# A helical binder for translation initiation factor 2

How does a small protein grip a helical surface where alanines and leucines are mixed with threonines and charged side chains? It has to cover the greasy patches without leaving polar groups stranded, away from both water and a partner. That was the problem posed by this site on translation initiation factor 2 from Bacillales.

The target sequence: MSNSNNQQFGQNTDSPEVFAAKLALFGTALATLGDAISTIAAGIVLQELEKANQEKANQQDTEDQRSEEMEKMQKQIDQLSKQIKKMEKRNGEWEDA

The starting binder, a 75-residue minibinder: DEKKREKLIIALNTLRANKSHLNKQMEIDQKFIDSADEDDEELKEEAKSLIKDQKSLVKNISSYISEIEKKLKED

Predicted complex (target, then binder):
């Protein structure tokens, strides 16, 4: 197939190598998002256990620290989501309005 | 108490798996940066940004792992 140059305007003209690289980076971004979400799930379990344990002595300090850490990870998820949407638009949805 | 220890072990295993997975993802992203042509500068910057996020997450995960390990040793 030696054609397909008839529709260069606004179309995907990336070499197969560049296209594969964009997909790979998109894939690792999605995988990173999944790991972040799974980490938050583990953090929720820790927070629940800390509440039960803190009925003894140190509920305030541990709960505040855990909540702060989870908030940071939620911000990371938000940043990753924006990055993934940017990658998605770059990968070929340029004409979609 | 035994349920608490079991939940801590489950959380520890999850966090260790996430950390291992993130380290592998960082290797992939870094190999992309090392092998990419200068024509792919925008893609390199995306990979560097992703690695920055991955490193931050690994740091958070490592903190959680250390805390859980300490709790398991305390009793």
């Amino acid at each position: 197939m030696s054609n397909s140059n008839n529709q260069q305007f606004g179309q995907n003209t990336d070499s197969p190598e560049v296209f594969a690289a964009k997909l790979a980076l998109f894939g690792t971004a999605l995988a990173t998002l999944g790991d972040a979400i799974s980490t938050i799930a583990a953090g929720i379990v820790l927070q629940e256990l800390e509440k039960a344990n803190q009925e003894k002595a140190n509920q305030q300090d541990t709960e505040d620290q855990r909540s702060e850490e989870m908030e940071k990870m939620q911000k990371q998820i938000d940043q990753l989501s924006k990055q993934i949407k940017k990658m998605e638009k770059r990968n070929g949805e340029w004409e979609d309005a | 108490d035994e349920k608490k220890r079991e939940k801590l072990i489950i959380a520890l295993n999850t966090l260790r798996a996430n950390k291992s997975h993130l380290n592998k993802q960082m290797e992939i992203d870094q190999k992309f940066i090392d092998s990419a042509d200068e024509d792919d500068e925008e893609l390199k910057e995306e990979a560097k940004s992703l690695i920055k996020d991955q490193k931050s997450l690994v740091k958070n995960i490592s903190s959680y792992i250390s805390e859980i390990e300490k709790k398991l040793k305390e009793d």

All structures and binding effects here were computed rather than measured, and they may be mistaken. A script chose the mutations, making each new design from the best so far, the incumbent.

## Contacts along the two helices

The first design changed the binder's Asp29 to Asn, and it ranked about level with the start. Aspartate had packed against the target's Thr28 and hydrogen-bonded to it. Asparagine lost the packing but kept the bond, which apparently did not require a charge.

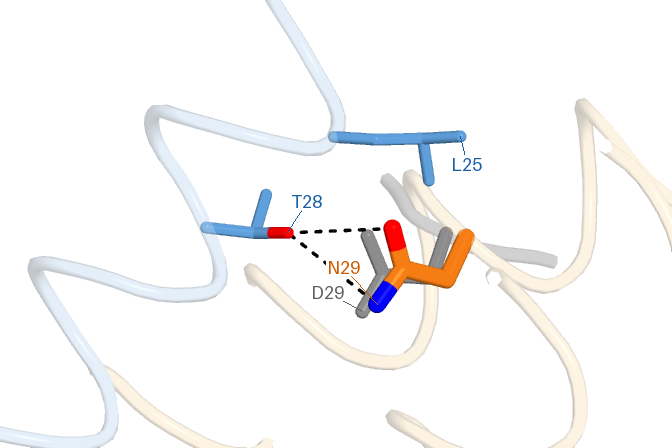
Asp29 to Asn beside the target's Leu25 and Thr28, with the old side chain gray, the new one orange and target residues blue. These views use one predicted model apiece and draw its polar contacts as dashes; the text follows the consensus of the predictions, so the two can differ.

Asp53 to Ser, on the second helix, also scored about the same. Both residues lay against the target's Leu80, and serine added a hydrogen bond to Gln83. Other contacts came and went elsewhere, with no net benefit.

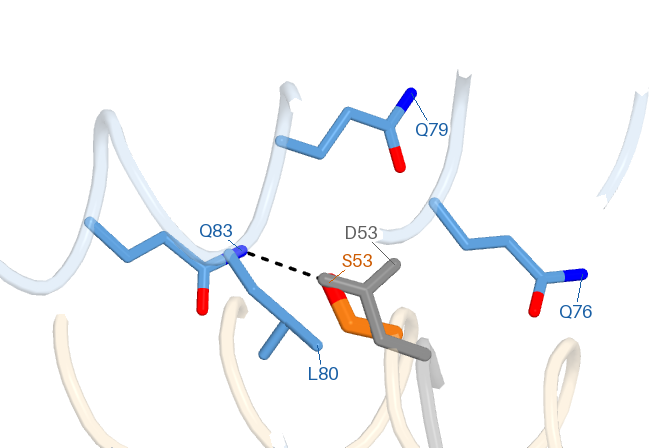
Asp53 to Ser, with the target's Gln76, Gln79, Leu80 and Gln83.

Changing Ala47 to Gly left the ranking essentially unchanged. Alanine's methyl group had rested on the target's Leu25, which glycine only grazed. That small contact seemed dispensable, though the incumbent kept its alanine.

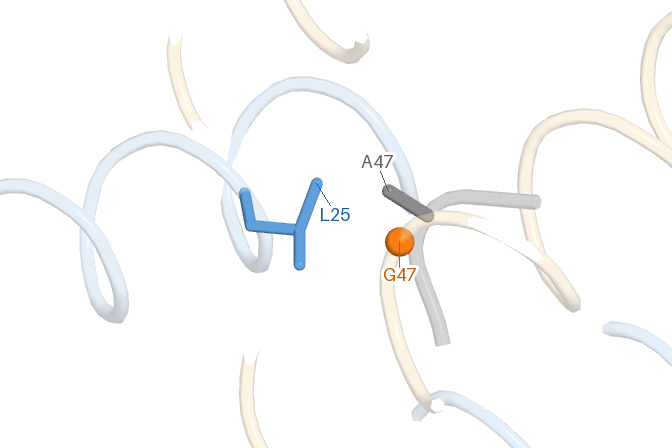
Ala47 to Gly, with the target's Leu25.

With Leu15 to Phe, predicted binding held steady. The ring covered the same target residues as leucine, Thr39 and Ala42, suggesting that this spot could accept a larger hydrophobic group without rewarding it.

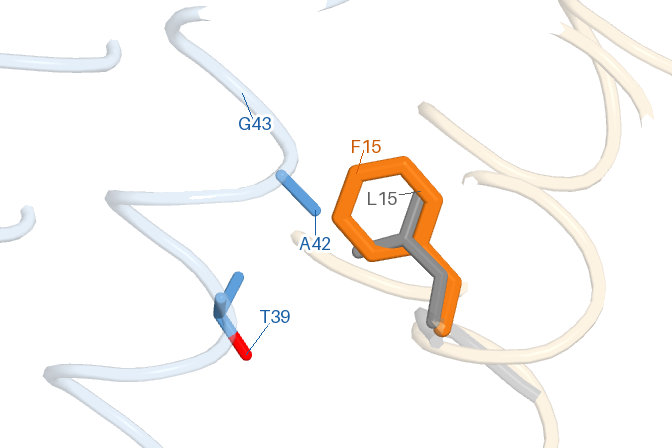
Leu15 to Phe, with the target's Thr39, Ala42 and Gly43.

Asn18 to Asp, together with Lys71 to Gln, scored on a par with the incumbent. Aspartate kept asparagine's hydrogen bonds to the target's Ser38 and Thr39 and added one to the Thr39 backbone, but it brought a negative charge close to Asp35. Those effects may have cancelled. Lys71 had only brushed the target, and glutamine made no lasting contact. The starting design remained the incumbent.

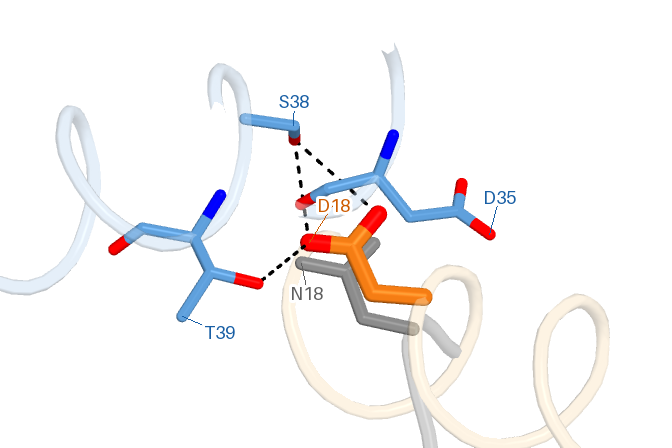
Asn18 to Asp, with the target's Asp35, Ser38 and Thr39.

## The hydrophobic middle and its charged border

A design combining Glu42 to Trp, Leu50 to Met and Leu57 to Ala ranked far lower. It gave no reliable bound structure, so its contacts could not be read. In the incumbent, Glu42 formed a salt bridge with the target's Arg90, Leu50 covered Thr28, Ala29 and Thr32, and Leu57 lay against Ala36 and Met73. Losing a charge pair and altering two packing residues could each have hurt, but their effects could not be separated.

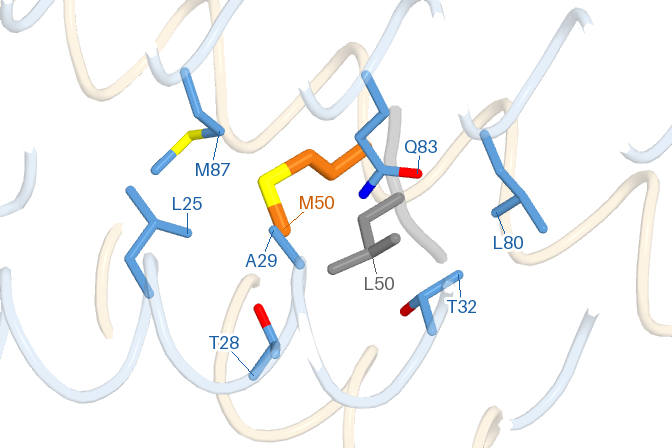
Leu50 to Met, with the target's Leu25, Thr28, Ala29, Thr32, Leu80, Gln83 and Met87.

Leu43 to Asp with Gln54 to Ile made a better predicted binder. Leucine had leaned on two positively charged target residues, Lys22 and Arg90, and aspartate formed salt bridges with both. Isoleucine gave up glutamine's hydrogen bond to the target's Thr32 but still packed against it. Threonine carries a methyl group as well as a hydroxyl, so it can suit a nonpolar neighbor. Either mutation might have supplied the gain, and both went forward in the new incumbent.

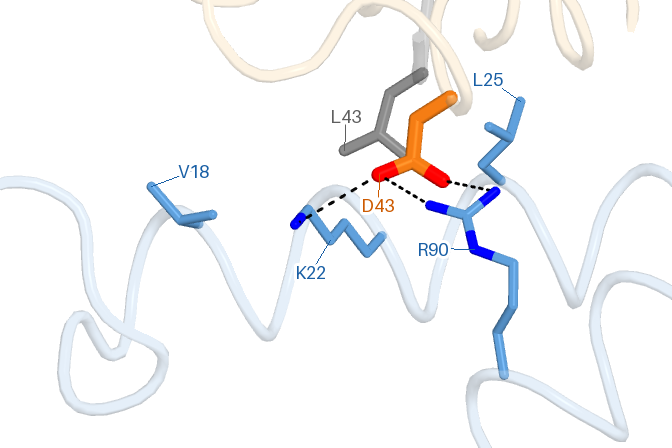
Leu43 to Asp, with the target's Val18, Lys22, Leu25 and Arg90.

The next design, Leu15 to Arg with Glu42 to Asp, scored far below that incumbent. Arginine stayed against the target's Ala42 and hydrogen-bonded to Ser38, but it lost the packing on Thr39 that leucine and phenylalanine had shared. The shorter acid at position 42 still touched Arg90, without the salt bridge. A charge on a hydrophobic patch and a broken ion pair were both plausible costs.

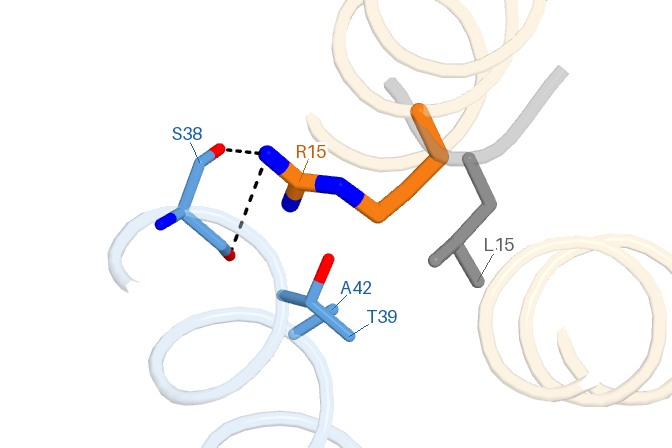
Leu15 to Arg, with the target's Ser38, Thr39 and Ala42.

## Along the first helix

Leu8 to Tyr with Ala11 to Asn was a much poorer predicted binder, and the complex could not be modelled with confidence. Leu8 had packed against the target's Leu49, and Ala11 against Ala42. Both replacements were larger and more polar, so they may have crowded a close, nonpolar fit, although neither was tested alone.

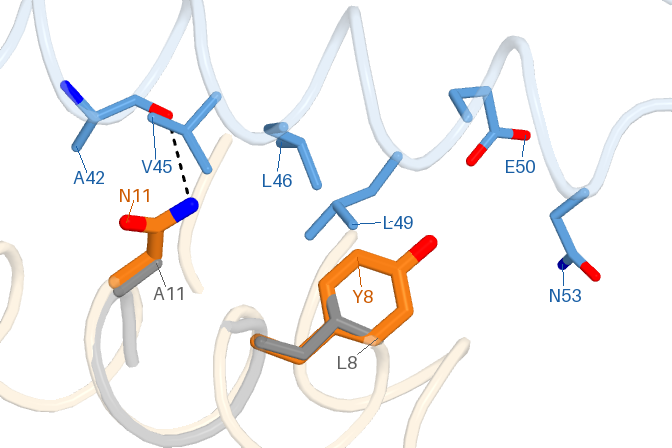
Leu8 to Tyr and Ala11 to Asn, with the target's Ala42, Val45, Leu46, Leu49, Glu50 and Asn53.

Phe32 to Tyr ranked alongside the incumbent. Phenylalanine had covered the target's Ala21, Lys22 and Leu25, and tyrosine kept Ala21 and Leu25. The ring presumably did the useful work, since the added hydroxyl found no hydrogen bond to the target.

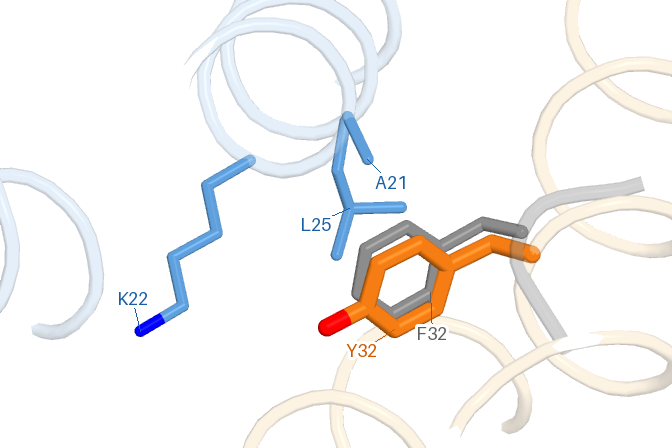
Phe32 to Tyr, with the target's Ala21, Lys22 and Leu25.

Nor did Thr14 to Ser move the ranking appreciably. Both side chains only skimmed the target's Ser38, so removing a methyl group probably had little to disturb. The incumbent stayed as it was.

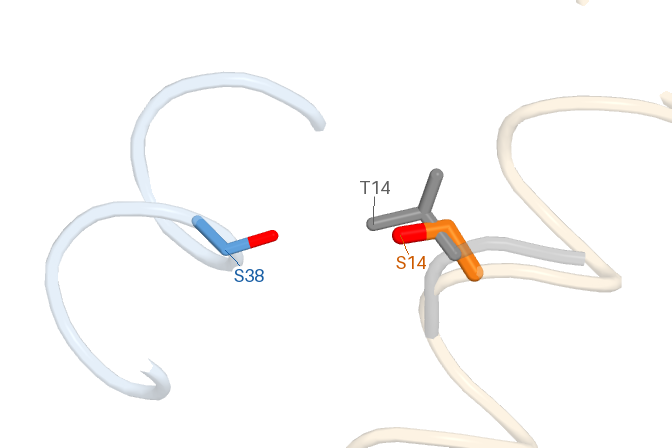
Thr14 to Ser, with the target's Ser38.

## Facing the target's Met87 and Arg90

Shortening the binder's Glu46 to Asp gave a design that scored above the incumbent and replaced it. Both acids packed on the target's Met87, formed a salt bridge with Arg90 and made a backbone hydrogen bond to Gln83. Far away, the binder's Lys7 gained a contact with the target's Leu49. These contacts did not clearly explain the improvement. Perhaps the shorter side chain gave up less freedom in making the same ion pair.

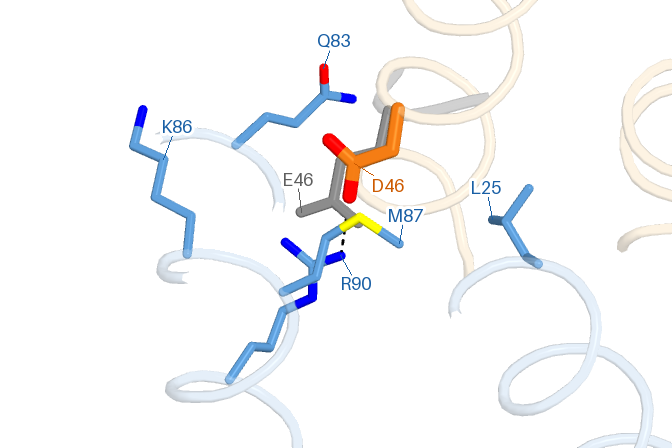
Glu46 to Asp, with the target's Leu25, Gln83, Lys86, Met87 and Arg90.

At the same position, Asp46 to Tyr ranked far lower. The ring packed broadly against the target's Leu25, Ala29, Gln83 and Met87, but the salt bridge and backbone hydrogen bond disappeared. The binder's Asp29 and Leu50 also lost their hold on Leu25, and Asp43 its packing on Lys22. The likely lesson was that extra surface could not repay a lost charge and disturbed neighbors.

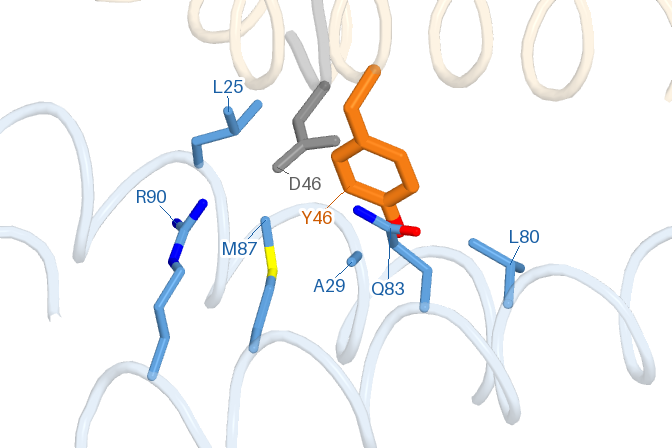
Asp46 to Tyr, with the target's Leu25, Ala29, Leu80, Gln83, Met87 and Arg90.

## The second helix around the target's Met73

Tyr64 to His produced a poorer predicted binder. Tyrosine had spanned the target's Thr39, Gly43 and Met73, whereas histidine packed only on Leu46. Glycine leaves a hollow on a helix surface, and the smaller, more polar ring was probably less suited to covering it.

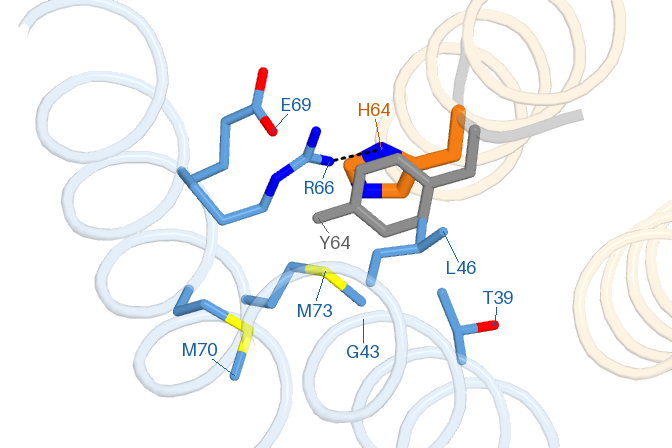
Tyr64 to His, with the target's Thr39, Gly43, Leu46, Arg66, Glu69, Met70 and Met73.

The combination of Glu42 to Asp, Leu57 to Phe and Ile61 to Leu scored below the incumbent. Aspartate again lost the salt bridge to the target's Arg90, this time scarcely reaching it. At position 57, phenylalanine kept Ala36 but traded Thr39 and Met73 for Thr32, Gln76 and Ile77. Leu61 packed on Thr39 as isoleucine had. The shortened acid was a suspect, having appeared in an earlier setback, but so was the shifted packing.

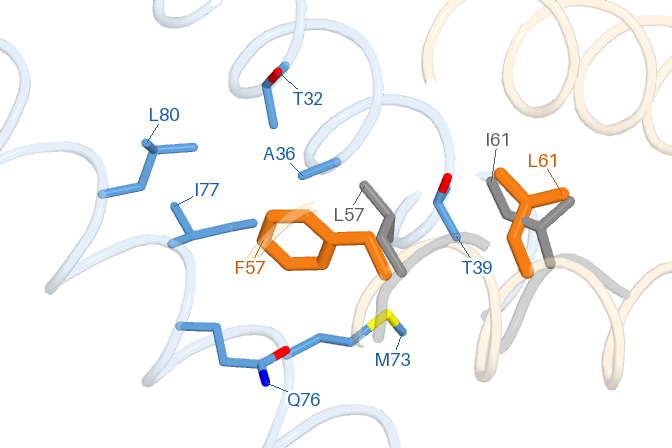
Leu57 to Phe and Ile61 to Leu, with the target's Thr32, Ala36, Thr39, Met73, Gln76, Ile77 and Leu80.

A design carrying Asp53 to Ser, Tyr64 to Phe and Lys71 to Arg ranked higher and became the incumbent. Phenylalanine kept tyrosine's contacts with the target's Thr39, Gly43 and Met73 and added Leu46, Arg66, Glu69 and Met70. Position 53 touched the target only lightly before and after, and serine alone had made no difference earlier. Arg71 exchanged lysine's packing on the target's Glu50 for glancing contacts. A ring that settled in better without its hydroxyl was the most appealing explanation, but that mutation was never isolated.

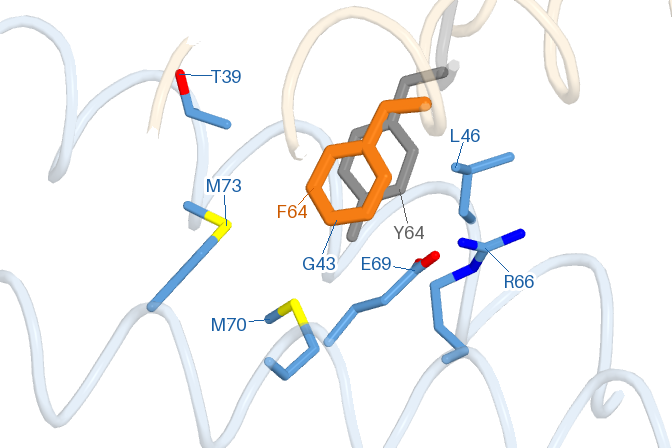
Tyr64 to Phe, with the target's Thr39, Gly43, Leu46, Arg66, Glu69, Met70 and Met73.

## What the target wanted

That design was the best overall. It ranked far above the start, with a confidently predicted interface, and it carried Leu43 to Asp, Glu46 to Asp, Asp53 to Ser, Gln54 to Ile, Tyr64 to Phe and Lys71 to Arg.

Its sequence: DEKKREKLIIALNTLRANKSHLNKQMEIDQKFIDSADEDDEEDKEDAKSLIKSIKSLVKNISSFISEIEKRLKED

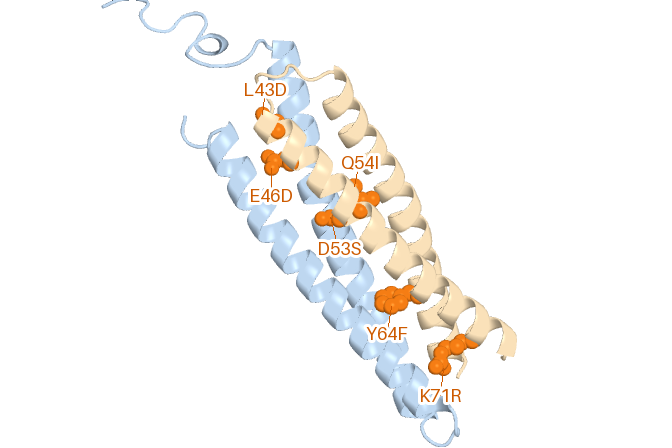
The whole final complex, with the target pale blue, the binder pale orange and side chains that differ from the start shown as orange spheres.

The predictions favored an acidic cluster facing the target's Lys22, Lys86 and Arg90: aspartate at binder positions 43 and 46, and the longer glutamate at 42. Every design that replaced Glu42 ranked lower, though each carried other mutations too.

Along the rest of the site, they favored closely fitted hydrophobic side chains. The binder's Leu8, Ala11 and Leu15 covered the target from Thr39 to Leu49, while Leu50, Ile54 and Leu57 lay along the stretch from Leu25 to Thr39. Position 64 did best with a large nonpolar ring over the target's Gly43 and Met73, and position 32 accepted phenylalanine or tyrosine. Polar residues at binder positions 18, 21 and 29 supplied hydrogen bonds to the target's Ser38, Asp35 and Thr28.

The predictions argued against a bulky ring in place of the acid at binder position 46, and against histidine at 64. Less certainly, because the mutations came in groups, they also disfavored larger polar or charged residues at 8, 11 and 15, and either shrinking or enlarging Leu57.